A tryptophan on a strand of the YHS domain-containing protein from Burkholderiaceae marks the site addressed here, which also takes in a hydrophobic helical patch. The binder is a nanobody (VHH).

Target sequence, possibly one domain of the protein: MARNQRDTPPLKDGEYWATCKERSPMAAILNGHGAVFPQSRMTVRDGWAYFMRDGKEVWRCNARYAAFNFTIQDA

Starting nanobody: QVQLQESGGGLVQAGGSLRLSCAASGSISGIFNAGWYRQAPGKQRELVAHSFSDGSTYYADSVKGRFTISRDNAKNTVYLQMNSLKPEDTAVYYCNAQIPSRDVPNERYWGQGTQVTVSS

Predicted structure:
């Protein structure tokens, strides 16, 4: 059952791995997650989720959005 | 607020070229992922090309080698150079962009579209 994004608990500030739920680069692009595909490091700070690859920021978004739309693991 | 405006469409003979522009207005950060989509009458909208903020790109197989996406970050503008146009490229072309925001969910911004018609 899909949860409402507003009801998803906020992630604590910290370091994570974020993995796309999409199974292909095209699907990820169509859903607006292409910069993260297939996965990236993610830093959560002050309501932002910063997506990092090779030490560079490739994207950022609202942290609640990230918690709902990606598979998140502690780094 | 962000608004996107496409331009550069028109009528062109098969084998010809067109360059589409998508100008973004509003407060734009340094992270800007953008793409071009197209929709022909009676068909679903399809991804044509995508430009990531790190400079990498993605193209649909049907346009590889003929279309080139590029950007000018100083002008907040994304371009689609369309060469070797074919009648099957006839469609309304839409720009889509992602602009990061802490306060707004990750919604994609769309332009109103520009018509491309390729005659044989």
């Amino acid at each position: 059952m899909a949860r409402n994004q507003r009801d998803t608990p906020p992630l604590k500030d910290g370091e994570y791995w974020a993995t796309c739920k999409e199974r292909s680069p095209m699907a990820a692009i169509l859903n607006g997650h292409g910069a993260v595909f297939p996965q990236s490091r993610m830093t959560v700070r002050d309501g932002w989720a910063y997506f990092m690859r090779d030490g560079k920021e490739v994207w950022r978004c609202n942290a609640r959005y990230a918690a709902f739309n990606f598979t998140i693991q502690d780094a | 607020q962000v608004q996107l405006q496409e331009s550069g469409g028109g009528l062109v003979q098969a084998g010809g070229s067109l360059r589409l522009s998508c100008a973004a207005s509003g407060s734009i950060s340094g992270i800007f992922n953008a793409g071009w989509y197209r929709q022909a009458p009676g068909k679903q909208r399809e991804l044509v090309a995508h430009s990531f903020s790190d400079g990498s790109t993605y193209y649909a197989d049907s346009v590889k080698g003929r279309f080139t996406i590029s950007r000018d970050n100083a002008k907040n503008t994304v371009y689609l150079q369309m060469n070797s146009l074919k009648p099957e490229d006839t469609a309304v072309y839409y720009c889509n962009a992602q602009i990061p925001s802490r306060d707004v969910p990750n919604e994609r911004y769309w332009g109103q579209g520009t018509q491309v018609t390729v005659s044989s």

Numbering is sequential along each chain and follows no antibody scheme. Every structure and outcome below is a computed view of the interface, with nothing measured at the bench.

At the start, that tryptophan, target Trp59, meets the binder's CDR1 and CDR3 loops, while CDR2 and the framework cover target Met26, Ile29 and Leu30. Each trial alters the working design, the best so far, and is compared with it. Substitutions carry forward only where stated.

## Trial 1: P105M and R108N

With P105M and R108N in CDR3, predicted binding is much weaker. Binder Pro105 originally rests on target Tyr65, and binder Arg108 hydrogen-bonds to the backbone of target Leu30. A shorter asparagine may not reach that backbone, but the variant has no reliable pose and either substitution could be responsible.

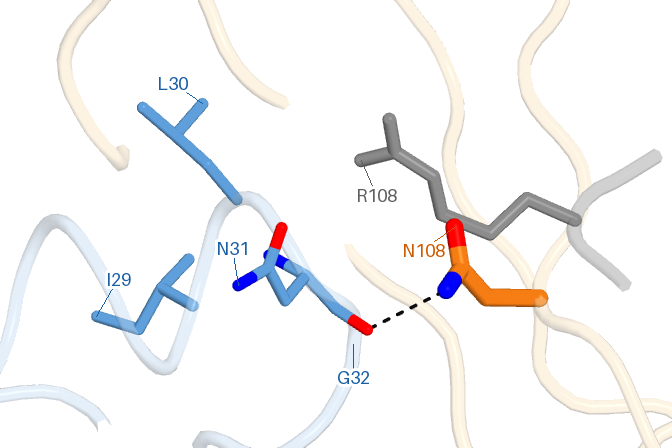
R108N beside target Ile29 to Gly32, with the old side chain gray, the new one orange and target residues blue. In every panel, a dashed line is a polar contact in that particular model; the text counts only contacts that most of the models share.

## Trial 2: H50V

H50V in CDR2 is computed to be strongly unfavorable. The histidine lies against target Ile29, whereas the valine variant cannot be placed with confidence. Valine may be too short to cover this part of the helix.

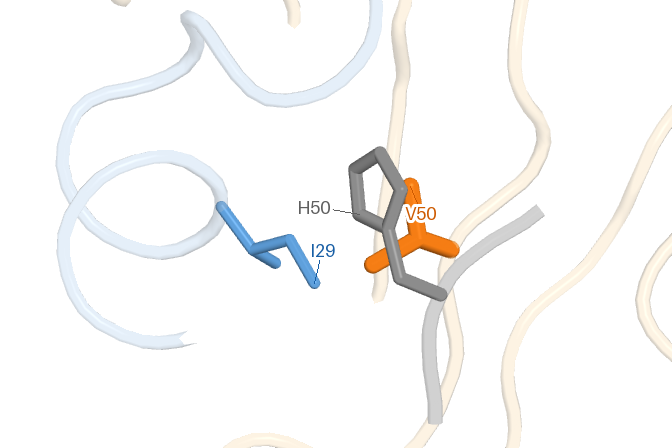
H50V next to target Ile29.

## Trial 3: S101G and N106S

The CDR3 pair S101G and N106S is predicted to destabilize the complex greatly. Binder Ser101 only grazes the target, but binder Asn106 contacts target Trp59 and hydrogen-bonds to target Tyr65. The new pose is uncertain; shorter reach at 106 or a floppier loop could explain the loss.

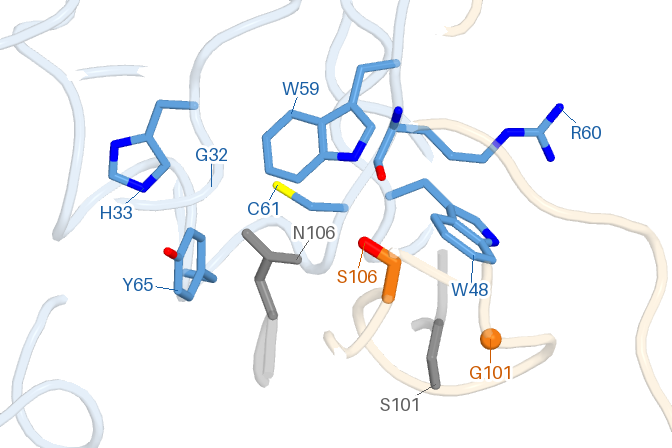
N106S and S101G overlaid on the earlier pose, near target Trp48, Trp59 and Tyr65.

## Trial 4: F52Y and R102L

Predicted binding is far weaker with F52Y in CDR2 and R102L in CDR3. The phenylalanine sits against target Ile29, Gly34 and Ala35, a nonpolar spot that may resist a hydroxyl. The arginine hydrogen-bonds to the backbone of target Asp46, which a leucine side chain cannot do. No dependable pose emerges, and the two effects remain entangled.

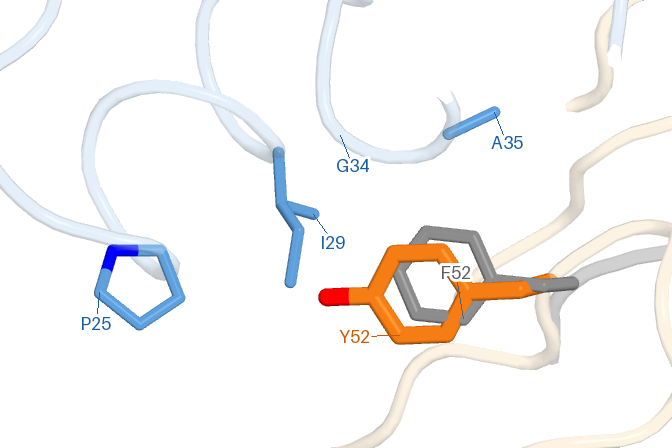
F52Y overlaid on the earlier pose, near target Ile29, Gly34 and Ala35.

## Trial 5: Q98W and R102V

Combining Q98W and R102V in CDR3 is computed to be highly unfavorable. Binder Gln98 hydrogen-bonds to the backbone of target Gly32 and touches target Trp59. Tryptophan might crowd this space, while valine lacks the arginine's reach along target Trp48. The variant's own contacts are unresolved.

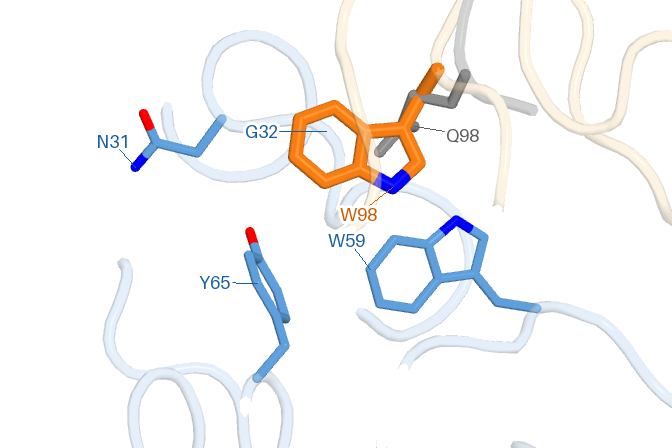
Q98W among target Asn31, Gly32, Trp59 and Tyr65.

## Trial 6: N33M

N33M in CDR1 makes predicted binding much weaker. The asparagine only brushes target Ala35, Val58 and Trp59, so its contacts do not explain why the pose becomes unreliable. There may be little room for a longer side chain.

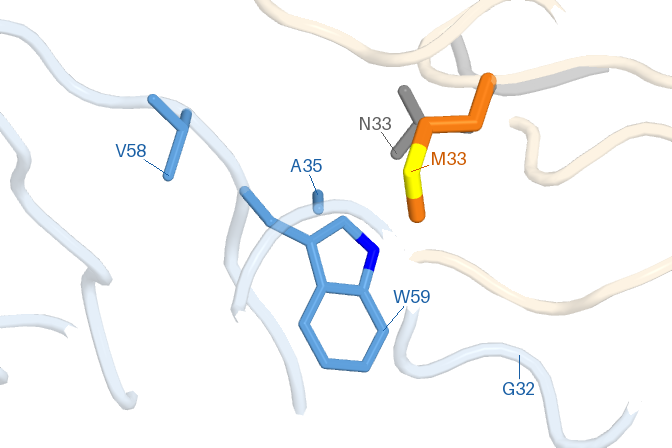
N33M overlaid on the earlier pose, near target Ala35, Val58 and Trp59.

## Trial 7: D103S and N106W

D103S and N106W in CDR3 are predicted to stabilize the complex. Binder Trp106 lacks the asparagine's hydrogen bond to target Tyr65 but spreads over target Asn31 and Gly32 as well as Trp59 and Tyr65. Binder position 103 goes from grazing target Asn62 to making no lasting contact. Binder Asn33 and Pro100 now press on target Trp59, with the proline leaving target Trp48.

The broad indole ring plausibly helps by burying more surface, though its contribution is not isolated. Both substitutions enter the working design.

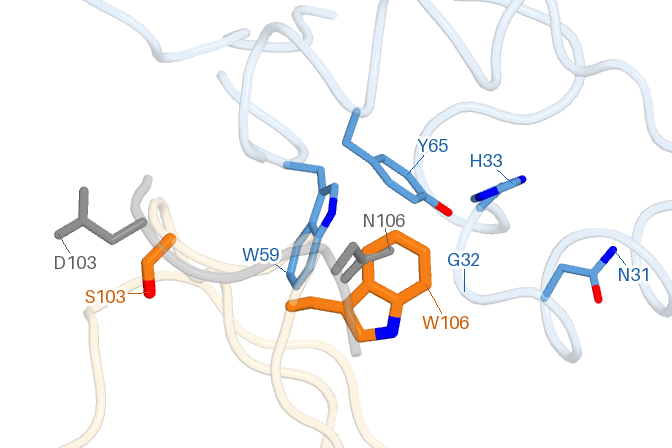
N106W and D103S with target Asn31, Gly32, Trp59 and Tyr65.

## Trial 8: Y58W and P100V

Y58W in CDR2 with P100V in CDR3 is computed to be very unfavorable. The tyrosine covers target Pro25, Met26 and Ile29, and the proline lies on target Trp59 and Arg60. The variant finds no convincing placement, perhaps because the larger ring fits poorly or the loop needs proline's rigidity.

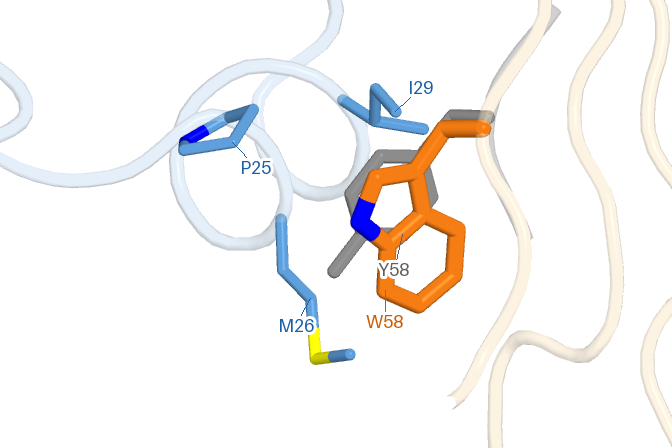
Y58W overlaid on the earlier pose, near target Pro25, Met26 and Ile29.

## Trial 9: S101D

On its own, S101D in CDR3 is predicted to destabilize the complex severely. The serine makes only glancing contact with target Trp48, Cys61 and Asn62, and the aspartate's contacts cannot be trusted. Added charge or bulk may be hard to accommodate so close to this strand.

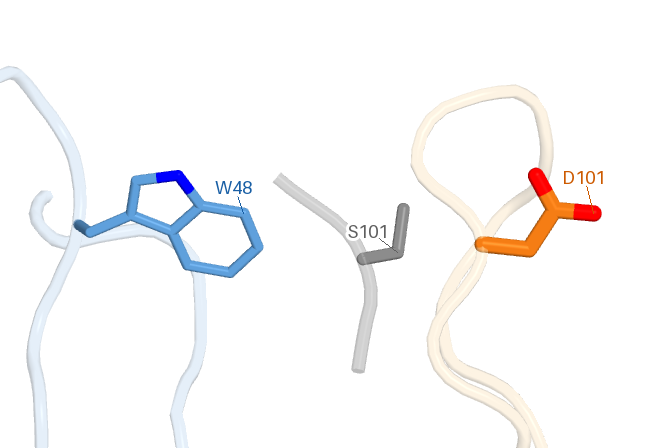
S101D overlaid on the earlier pose, beside target Trp48.

## Trial 10: D54T

Predicted binding is much weaker after D54T in CDR2. The aspartate leans on target Val58; with threonine, the pose is poorly defined. Losing a negative charge near target Arg53 may matter, as may adding a branch close to the loop's backbone.

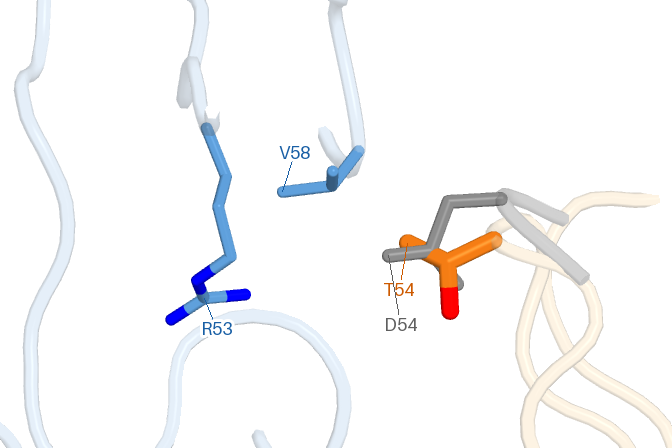
D54T with target Arg53 and Val58.

## Trial 11: F52L and Y58F

With F52L and Y58F in CDR2, predicted binding is stronger. Binder Leu52 keeps contact with target Ile29 and Gly34 but gives up Ala35. Binder Phe58 covers target Pro25, Met26 and Ile29, just as tyrosine does. Nearby, binder Asp54 gains a salt bridge to target Arg53.

Slightly smaller hydrophobic side chains may let the loop settle and bring those charges together. Neither substitution can be credited alone, and both are kept.

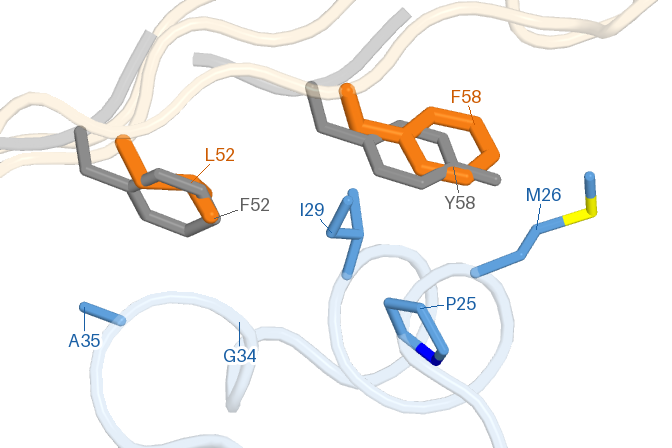
Y58F and F52L against target Pro25, Met26, Ile29, Gly34 and Ala35.

## Trial 12: F32I and P105R

F32I in CDR1 and P105R in CDR3 are computed to be strongly unfavorable together. The phenylalanine scarcely meets target Trp59, while the proline rests on target Tyr65. With no clear pose afterward, crowding by arginine and a reshaped CDR1 are both possible causes.

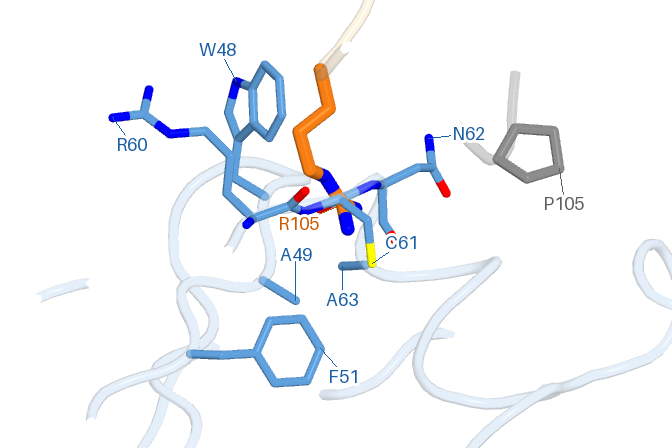
P105R overlaid on the earlier pose, near target Trp48 and Arg60 to Ala63.

## Trial 13: P100G and R102W

The complex is predicted to be greatly destabilized by P100G and R102W in CDR3. Glycine removes the ring that lies on target Trp59 and Arg60, and tryptophan replaces the arginine that bonds to the backbone of target Asp46. The new contacts are uncertain. A looser loop is one possible cause, though neither substitution is tested alone.

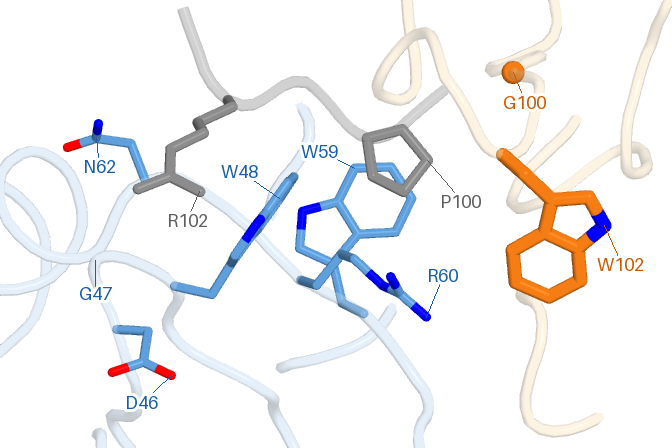
R102W and P100G overlaid on the earlier pose, near target Asp46, Trp48, Trp59 and Arg60.

## Trial 14: P105G

P105G in CDR3 is computed to be favorable. Where proline rests on target Tyr65, glycine merely skims target Arg60, Cys61 and Tyr65. The gains lie elsewhere: binder Ser101 forms a backbone-to-backbone hydrogen bond with target Asn62, and binder Trp106 hydrogen-bonds to target Tyr65. Glycine's flexibility probably lets its neighbors align with the target, and it joins the working design.

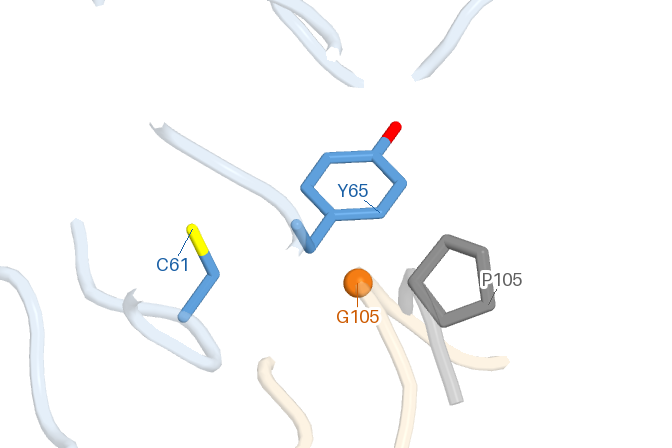
P105G beside target Cys61 and Tyr65.

## Trial 15: S101R and W106L

S101R with W106L in CDR3 leaves predicted binding far weaker. The tryptophan covers target Asn31 and Gly32 and hydrogen-bonds to the target's Asn31 backbone and Tyr65. Leucine offers less surface and no side-chain donor, while arginine could disturb the serine's backbone pairing with target Asn62. The variant has no trustworthy pose, and either change may contribute.

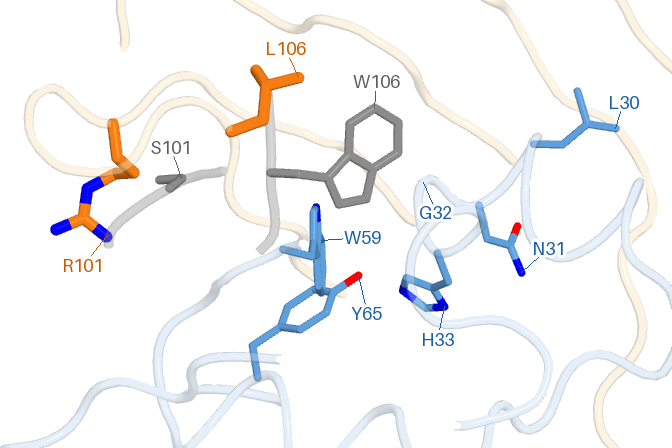
W106L and S101R with target Asn31, Gly32, Trp59 and Tyr65.

## Trial 16: N33K and S101T

N33K in CDR1 and S101T in CDR3 are predicted to destabilize the complex markedly. Beforehand, the asparagine sits on target Trp59 and the serine's backbone pairs with target Asn62; afterward, the binder's placement is unclear. A long, charged lysine or a branched threonine may fit poorly where a compact residue serves.

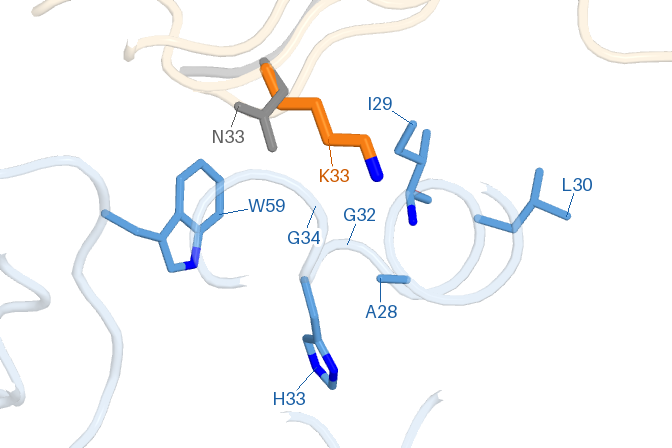
N33K overlaid on the earlier pose, near target Ile29, Gly32, Gly34 and Trp59.

## Trial 17: I99V and R102Y

Predicted binding is essentially unchanged by I99V and R102Y in CDR3. Binder position 99 grazes target Trp59 either way. Tyrosine loses the arginine's bond to target Asp46 but stays on target Trp48 and adds packing and backbone pairing with target Asn62. Binder Ser101 and Trp106 lose their hydrogen bonds to target Asn62 and Tyr65, respectively. Gains and losses seem to cancel, and the pair is not kept.

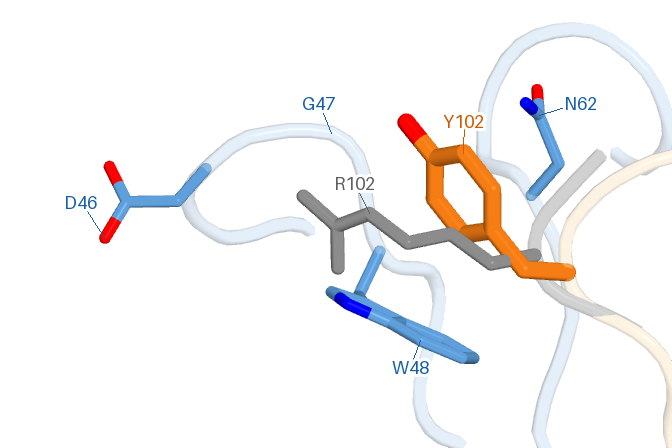
R102Y among target Asp46, Gly47, Trp48 and Asn62.

## Trial 18: I31L and S103R

I31L in CDR1 with S103R in CDR3 is computed to be about neutral. Leucine retains the isoleucine's contacts with target Glu57 and Trp59 and adds Val58 and Arg60. Arginine, like serine, hardly reaches target Asn62. Binder Val104 gains backbone pairing with that asparagine, perhaps offset by binder Trp106 losing its bond to target Tyr65. The working design stays as it is.

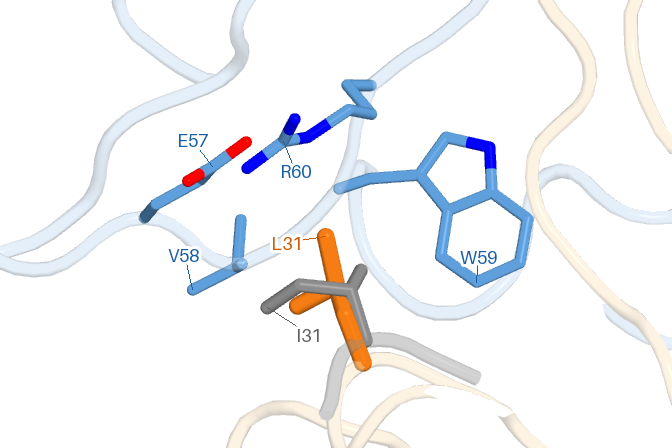
I31L along target Glu57 to Arg60.

## Trial 19: S53A

S53A in CDR2 is predicted to leave the complex about as stable as before. The serine's hydrogen bond to the backbone of target Val58 gives way to alanine's nonpolar contact with target Trp59. The exchange appears even, and it is not carried forward.

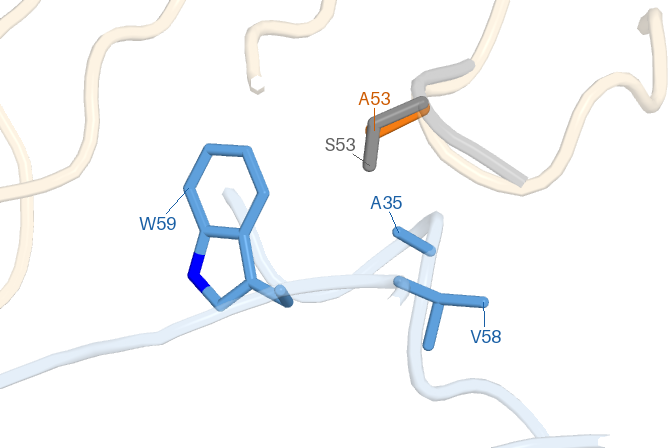
S53A near target Ala35, Val58 and Trp59.

## The resulting design

The best design overall comes from trial 14 and carries F52L, Y58F, D103S, P105G and N106W. Its predicted binding is much stronger than the starting nanobody's, and its interface is modelled with confidence.

Final nanobody: QVQLQESGGGLVQAGGSLRLSCAASGSISGIFNAGWYRQAPGKQRELVAHSLSDGSTFYADSVKGRFTISRDNAKNTVYLQMNSLKPEDTAVYYCNAQIPSRSVGWERYWGQGTQVTVSS

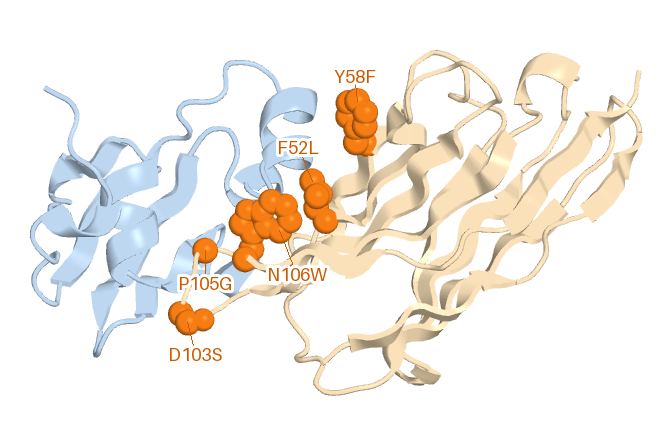
The whole final complex, with the target pale blue, the binder pale orange and side chains that differ from the start as orange spheres.

## What this target wants

On the helical patch, the predictions favor close, largely nonpolar cover. Binder His50, Leu52 and Phe58 surround target Ile29, while binder Tyr37 and Arg108 engage target Leu30. They also favor aspartate at binder position 54, opposite target Arg53. Valine at 50 and threonine at 54 are each computed to be costly.

Around target Trp59, the favored design retains binder Ile31, a compact Asn33 and a rigid Pro100. Further along CDR3, it has a small serine at 101 for backbone pairing with target Asn62, glycine at 105, and tryptophan at 106 to supply both surface and hydrogen bonds. Binder Arg102 lies on target Trp48, where tyrosine also appears workable alongside I99V. Binder positions 31, 53, 99 and 103 show some tolerance.

The predictions argue against long side chains at binder position 33 and against replacing Ser101, although only N33M and S101D are tested singly. Replacing Pro100 or enlarging position 105 also looks risky, on the evidence of paired substitutions. A residue that makes little direct contact with this target is not necessarily free to change.